Reading the interface between a nanobody and a cysteine methyltransferase

The target is a cysteine methyltransferase from Gammaproteobacteria, or possibly one domain of it. The binding site centers on a helix near its N terminus and spreads over neighboring loops and helices.

Target sequence: MEPTKDQKIWQVVLLIPAGKVASYGQVADMAGLGRQARYIGRALGKLPPGHSVPWYRVLRSNGQIAFPEGSPTFLKQKELLEQEGVEVISGKVQMRQFRWQP

Starting nanobody sequence: QVQLVESGGGVVQPGRSLRLSCAASGFTGSIEVQGWYRQAPGKQRELVASINEIPDTINYADSVKGRFTISRDNSKNTMYLQMNSLKPEDTAVYYCATAIYDYTTGRRDGHWGQGTQVTVSS

A model of the two together, with the target as the first chain:
């Protein structure tokens, strides 16, 4: 059975190593969807409560958290990244240090 | 410690076949995703083929459909990629990848092999 676009995206995000991050465009490329970043955000927004897909490892290409600073989701993403040793300063992650290599 | 051991890469002429293997060991948990990705020089790593456990799906990149077949042997925790009718554009480093739910930490973690080179040239 072929996976949906959402399932392809969730699958890539599951493969991001703990302590590393990926950009929305990187996830889209690896999912076979081209660099269509809005598919990624939409797919991650469909995850049900209690899911375990590590959505918080996905950032804008410049390392910025995509949620409004101070919002509950922003603070949660920052907390989860920091628990994995990923430093977040002024809403940004240093992509040279933490971006998952391909 | 999770270990992924890749084998089967090499240099072949167009039209020939190769079979890649990836053996997984050293984990306490469940495998949720298994797959092969490849990276050509100067390009992003891209999906070749994957097996999801939940939902039970197999995914192939369009460029390899009908030529490549992913399979697994759960008794050996080993995944295979049979690559038939190889083309120069298949030249890349091939990485096996596994998403594991770790029972001891409760964390999802992606693990990647070191890669095996596949070169298709005349």
């Amino acid at each position: 059975m072929e996976p949906t676009k959402d399932q392809k995206i969730w699958q890539v995000v599951l493969l991001i190593p703990a302590g590393k991050v990926a950009s929305y465009g990187q996830v889209a490329d690896m999912a076979g969807l081209g660099r269509q970043a809005r598919y990624i955000g939409r797919a991650l927004g469909k995850l049900p409560p209690g899911h375990s897909v590590p959505w918080y490892r996905v950032l804008r290409s410049n390392g910025q958290i995509a949620f409004p600073e101070g919002s509950p989701t922003f603070l949660k993403q920052k907390e989860l990244l920091e628990q994995e040793g990923v430093e977040v300063i002024s809403g940004k992650v240093q992509m040279r240090q933490f971006r998952w290599q391909p | 410690q999770v270990q992924l051991v890749e084998s089967g890469g090499g240099v072949v002429q167009p039209g020939r076949s190769l079979r890649l293997s990836c053996a997984a060991s050293g984990f306490t948990g469940s495998i949720e995703v298994q797959g092969w990705y490849r990276q050509a020089p100067g390009k992003q790593r891209e999906l070749v083929a994957s097996i999801n456990e939940i939902p039970d799906t197999i995914n192939y990149a369009d460029s390899v459909k009908g030529r490549f077949t992913i399979s697994r042997d759960n008794s050996k925790n080993t995944m295979y990629l049979q690559m038939n009718s190889l083309k120069p554009e298949d030249t890349a480093v091939y990485y096996c990848a596994t998403a594991i739910y770790d029972y001891t930490t409760g964390r999802r973690d992606g693990h990647w092999g070191q890669g095996t080179q596949v070169t298709v040239s005349s």

All structures and effects described here are computed predictions, and none has been checked by experiment. Residues are numbered sequentially along each chain, not by an antibody scheme. Every mutant is made from the template, meaning the best nanobody so far.

At the start, the nanobody's Val33, Tyr37, Ala97 and Trp112 gather around target Leu15, while its Ser50 and Asn52 hydrogen-bond to target Gln11. CDR2 also runs along the target's N terminus, and CDR3 reaches the loops bearing target Ala18 and Pro54.

What does the mutation D109L in CDR3 do? It is expected to reduce affinity greatly, so the starting design remains the template. The nanobody's Asp109 rests against target Ala18 and hydrogen-bonds to its backbone. Leucine has a similar shape but no polar side-chain atoms, which may suit this spot poorly. The mutant cannot be placed reliably on the target, however, so the cause is uncertain.

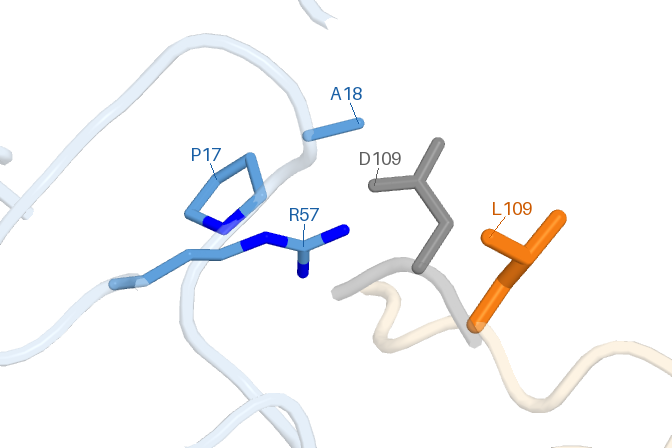
D109L, with the old side chain in gray, the new one in orange, and target Pro17, Ala18 and Arg57 in blue. Only one of the repeated predictions is pictured each time, with dashes for its possible hydrogen bonds; the text follows the consensus of the predictions, so the two can differ.

How does D109I fare at the same position? It too is expected to reduce affinity greatly, and aspartate stays. Isoleucine cannot reproduce the side-chain bond to target Ala18, and it branches close to the backbone, which might strain the loop. Again there is no trustworthy binding arrangement in which to check either idea.

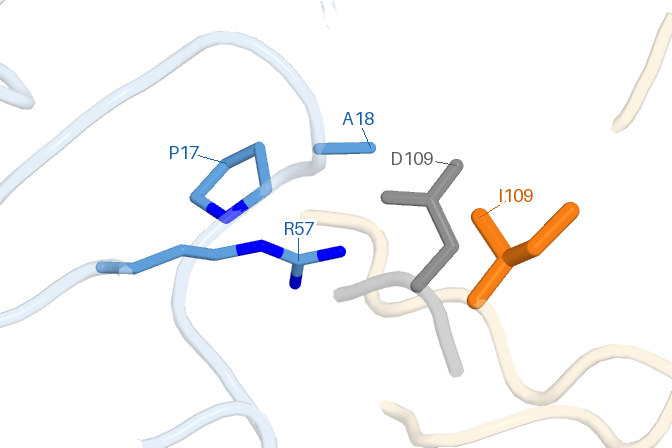
D109I laid onto the template's pose, beside target Pro17, Ala18 and Arg57.

What happens one residue earlier, with R108P? This mutation is expected to enhance affinity greatly, and the mutant becomes the template. The nanobody's Arg108 lies against target Leu14, Ser52 and Pro54 and hydrogen-bonds to that serine. Proline keeps only the contact with target Pro54 and the bond from its own backbone to target Arg57. Target Ser52 finds new partners, a hydrogen bond from the nanobody's Glu32 and packing from its Tyr101, although the nanobody's Val33 loses touch with target Leu15. Proline plausibly stiffens CDR3 in a useful shape while leaving room for neighbors to reach the serine.

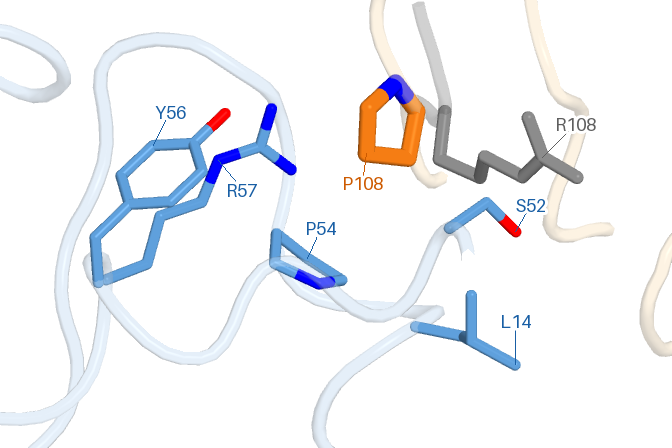
R108P with target Leu14, Ser52, Pro54, Tyr56 and Arg57.

What is the effect of G110W, also in CDR3? A large reduction in affinity is expected, and the template is unchanged. The nanobody's Gly110 just grazes the target from Leu14 to Pro17, where the helix ends. The tryptophan mutant has no dependable modelled position. Glycine probably lets the loop pass close to a surface that has no room for a large ring.

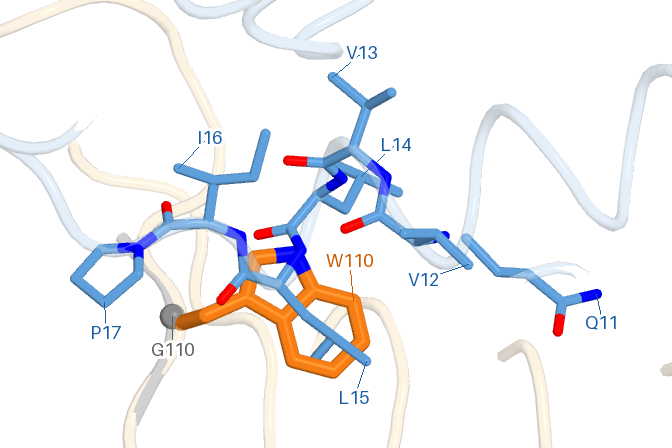
G110W laid onto the template's pose, with the target stretch from Gln11 to Pro17.

How does the interface respond to A97D, at the base of CDR3? The mutation is expected to reduce affinity sharply and is not kept. The methyl group of the nanobody's Ala97 meets target Leu15, while the mutant's contacts cannot be established. A likely explanation is that aspartate would have to shed water to enter this hydrophobic cluster, and leucine offers its charge nothing in return.

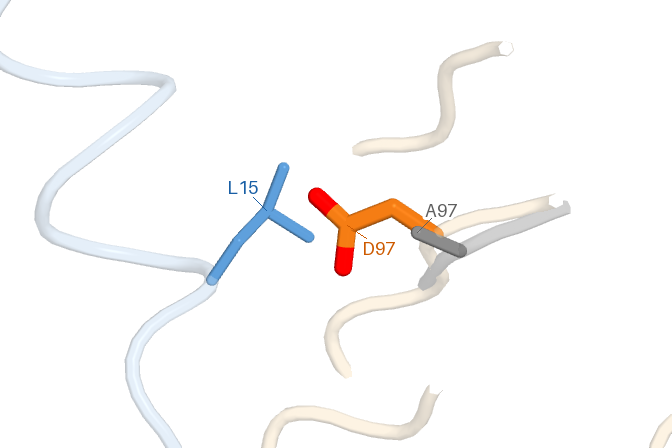
A97D laid onto the template's pose, next to target Leu15.

What follows from S30R in CDR1? It is expected to enhance affinity, and it joins R108P in the template. The nanobody's Ser30 has no consistent contact with the target, whereas the longer arginine just reaches target Ser52. Elsewhere, the backbone hydrogen bond between nanobody Ile58 and target Met1 disappears. These contacts do not readily explain the gain.

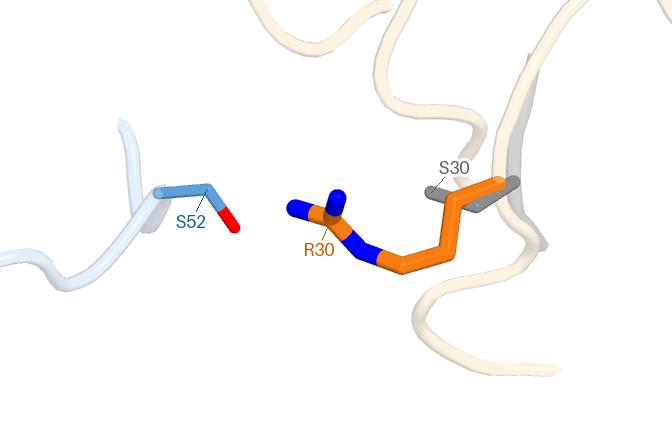
S30R with target Ser52.

What does P55Y do in CDR2? Affinity is expected to be enhanced, and the template becomes S30R+P55Y+R108P. The nanobody's Pro55 touches only target Gln7, while tyrosine lies against both Gln7 and Trp10. Its neighbors in the nanobody also engage: Ile54 meets target Leu14, Thr57 meets target Pro3, and Ile58 regains its backbone bond to target Met1. In exchange, nanobody Glu32 and Ala97 lose their packing against target Leu14 and Leu15, respectively. A broad aromatic ring is a good partner for tryptophan and may help seat the whole loop along the helix.

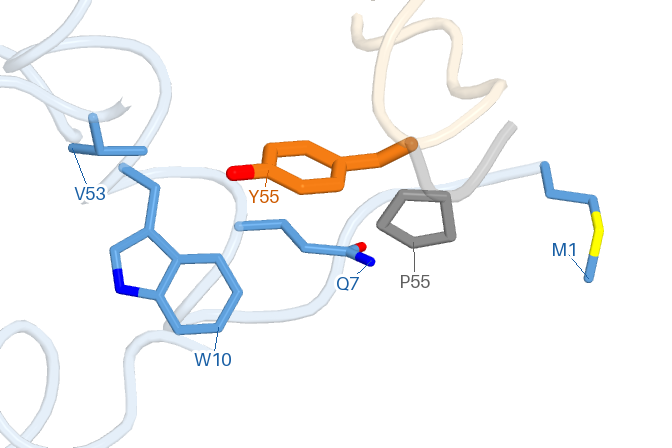
P55Y with target Met1, Gln7, Trp10 and Val53.

How does Y55V compare with this template? It is expected to reduce affinity, so tyrosine is retained. Valine still touches target Gln7 but falls short of Trp10. The nanobody also loses the hydrogen bond from Asn52 to target Gln11, along with the packing of Val33 against target Leu15 and of Thr57 against target Pro3. Its Ala97 returns to target Leu15, apparently too little to make up for the missing ring and the disturbance around it.

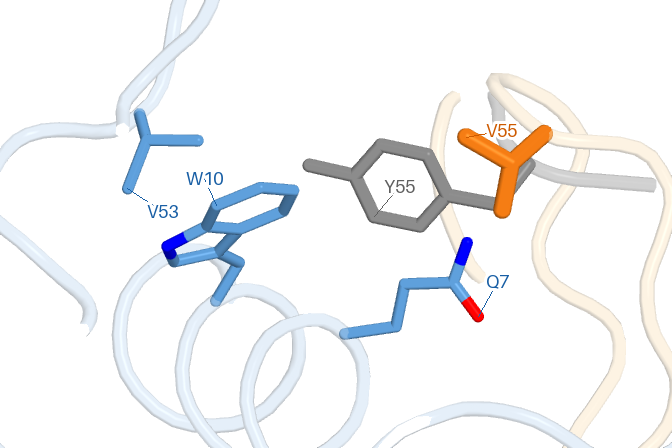
Y55V with target Gln7, Trp10 and Val53.

What does D109L do when made on the present template? It is expected to reduce affinity, though less severely than before, and is again set aside. This time the mutant's contacts can be read. Leucine only brushes target Leu14 and Ala18, replacing aspartate's hydrogen bond and firm contact with Ala18, and nanobody Ala99 loses target Leu15. Leucine seems to give up an anchor without supplying another.

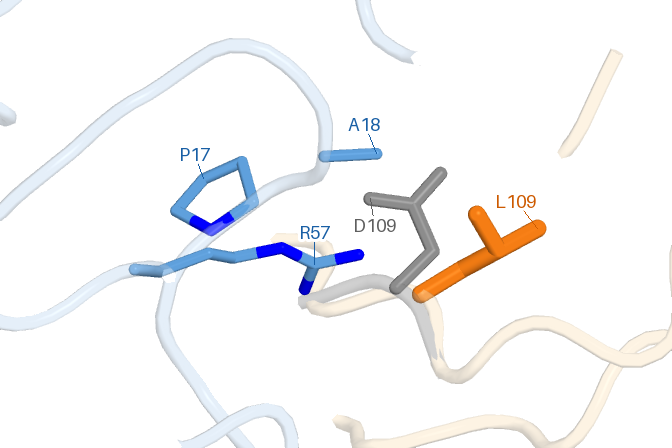
D109L with target Pro17, Ala18 and Arg57.

And what of D109Y? Affinity is expected to stay about the same, and the template keeps aspartate. Tyrosine also lacks the hydrogen bond, and nanobody Ala99 again loses target Leu15, but the ring settles against target Ala18 and Arg57. Aromatic rings often pair well with arginine, so this packing may repay the loss. The bond therefore appears replaceable, provided the new side chain makes a substantial contact of its own.

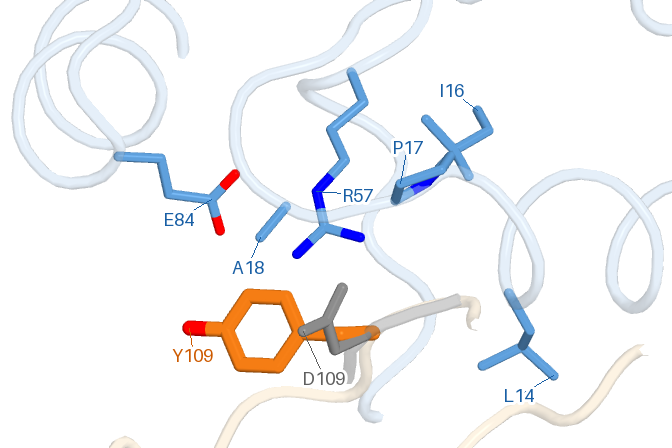
D109Y with target Leu14, Ile16, Pro17, Ala18, Arg57 and Glu84.

What comes of E32L in CDR1? It is expected to leave affinity essentially unchanged and is not carried forward. The nanobody's Glu32 hydrogen-bonds to target Ser52, whereas leucine makes only glancing contact with target Leu14 and Ser52. Nanobody Tyr101 also leaves that serine, and Val33 leaves target Leu15. The contacts do not show what offsets these losses, but the result suggests that the bond to target Ser52 is worth little by itself.

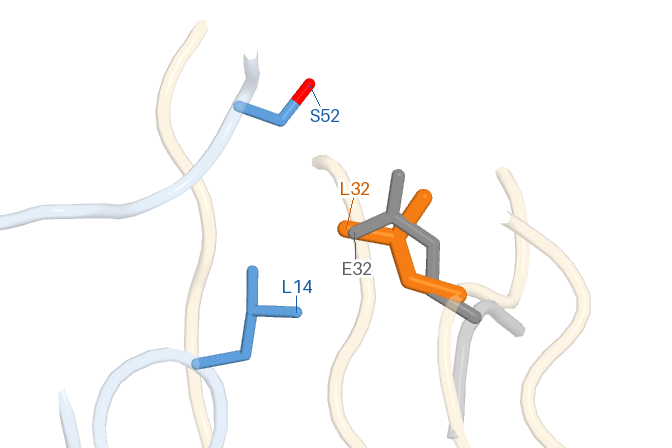
E32L with target Leu14 and Ser52.

Back in CDR2, how does Y55R fare? This mutation is expected to reduce affinity, leaving the template as it is. Arginine keeps tyrosine's contact with target Gln7 but not the one with Trp10. The nanobody's Asn52 loses its bond to target Gln11, and its Val33 and Ile54 come away from target Leu15 and Leu14, respectively. Length alone seems insufficient, perhaps because a flexible, charged chain does not brace the loop as a ring does.

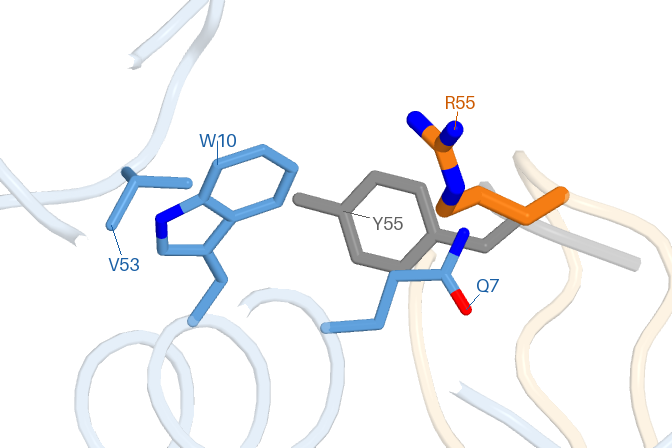
Y55R with target Gln7, Trp10 and Val53.

What is the result of Y55L? It is expected to reduce affinity greatly, and tyrosine stays. Leucine touches both target Gln7 and Trp10, just as tyrosine does, yet nanobody Val33, Asn52 and Ile54 lose the same contacts as in the arginine mutant. New ones appear between nanobody Tyr37 and target Val12, between nanobody Ala97 and target Leu15, and as a backbone hydrogen bond between nanobody Leu47 and target Met30. This pattern suggests that the nanobody shifts on the target. Merely reaching target Trp10 is evidently not enough, although the contacts do not explain why leucine fares worse than valine or arginine.

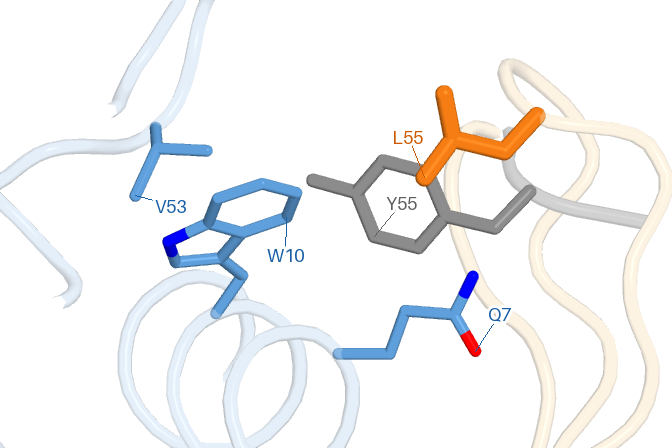
Y55L with target Gln7, Trp10 and Val53.

What does V33S do in CDR1? Reduced affinity is expected, so valine remains. The nanobody's Val33 sits against target Gln11 and Leu15, and serine trades that packing for a hydrogen bond to Gln11. Meanwhile, nanobody Ser50 loses its own bond to that glutamine. Nanobody Ile54 and Ala99 lose target Leu14 and Leu15, respectively, while Ala97 regains the latter. The likely net effect is to swap one hydrogen bond for another while covering less hydrophobic surface.

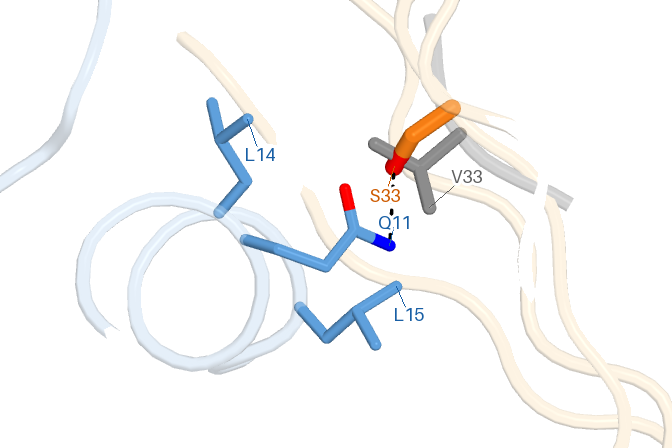
V33S with target Gln11, Leu14 and Leu15.

How does G110Y in CDR3 turn out? It is expected to reduce affinity steeply and is not adopted. The nanobody's Gly110 now skims the target from Leu14 to Ala18, and with tyrosine there, no convincing complex emerges. As with tryptophan, crowding at the end of the helix is the simplest inference.

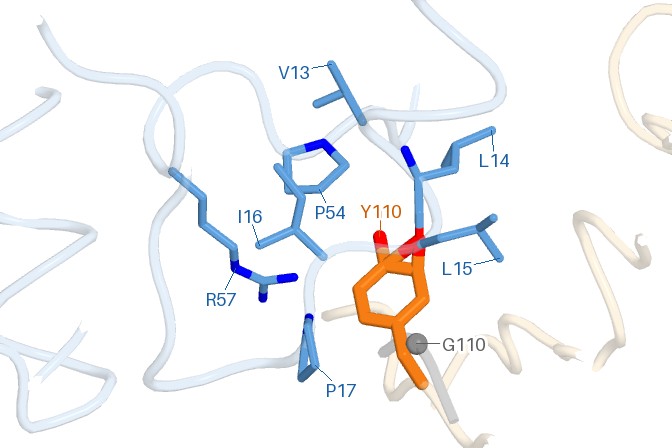
G110Y laid onto the template's pose, with target Val13 to Pro17, Pro54 and Arg57.

What happens with A99Y, also in CDR3? The mutation is expected to reduce affinity, and alanine is kept. The nanobody's Ala99 contacts both target Leu14 and Leu15, but tyrosine holds only Leu14. Target Leu15 also loses nanobody Val33 while gaining Ala97, and the hydrogen bond from nanobody Arg107 to target Gln83 disappears. The larger side chain may act as a wedge where a methyl group already fits.

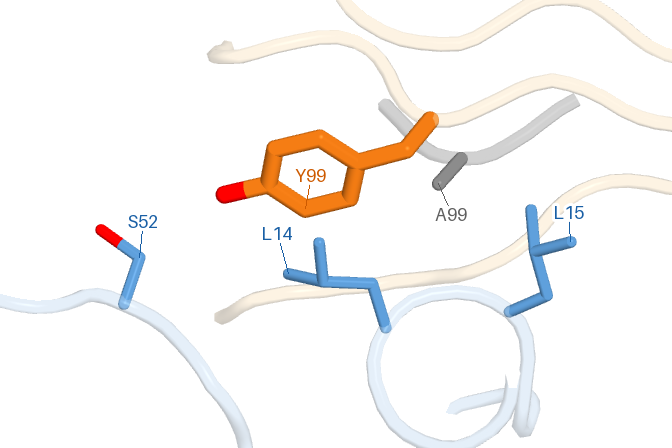
A99Y with target Leu14, Leu15 and Ser52.

The best design overall is S30R+P55Y+R108P. Together these mutations are expected to enhance affinity greatly over the start, and the interface is predicted with confidence.

Final nanobody sequence: QVQLVESGGGVVQPGRSLRLSCAASGFTGRIEVQGWYRQAPGKQRELVASINEIYDTINYADSVKGRFTISRDNSKNTMYLQMNSLKPEDTAVYYCATAIYDYTTGRPDGHWGQGTQVTVSS

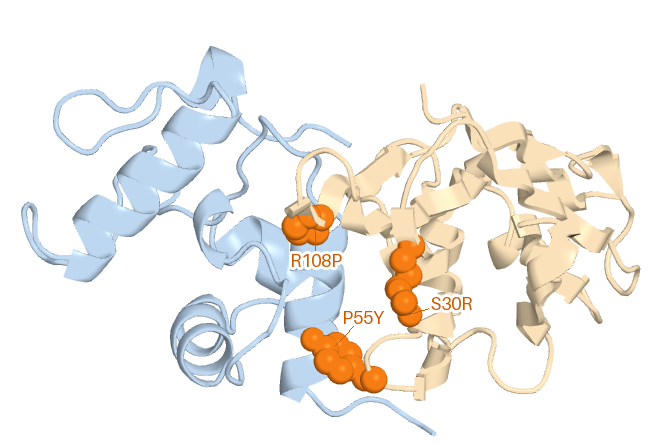
The whole final complex, with the target in pale blue, the nanobody in pale orange and the side chains of S30R+P55Y+R108P as orange spheres.

The predictions favor a binder that covers target Leu14 and Leu15 with closely fitting nonpolar groups, here the nanobody's Val33, Tyr37, Ile54, Ala99 and Trp112, while its Ser50 and Asn52 hydrogen-bond to target Gln11. Beside this core, binder position 55 does best with tyrosine against target Gln7 and Trp10. Binder residues 57 to 59 follow the target's N terminus, and Lys65 forms a salt bridge with target Glu2, though no mutant probes these positions.

In CDR3, the predictions favor proline at 108 against target Pro54, glycine at 110, and either a hydrogen-bonding aspartate or a well-packed tyrosine at 109. In CDR1, arginine is preferred to serine at 30 for reasons that remain unclear, and 32 accepts glutamate or leucine. The binder changes to avoid are large rings at 99 and 110, a negative charge at 97, serine in place of valine at 33, leucine or isoleucine at 109, and valine, leucine or arginine in place of the ring at 55.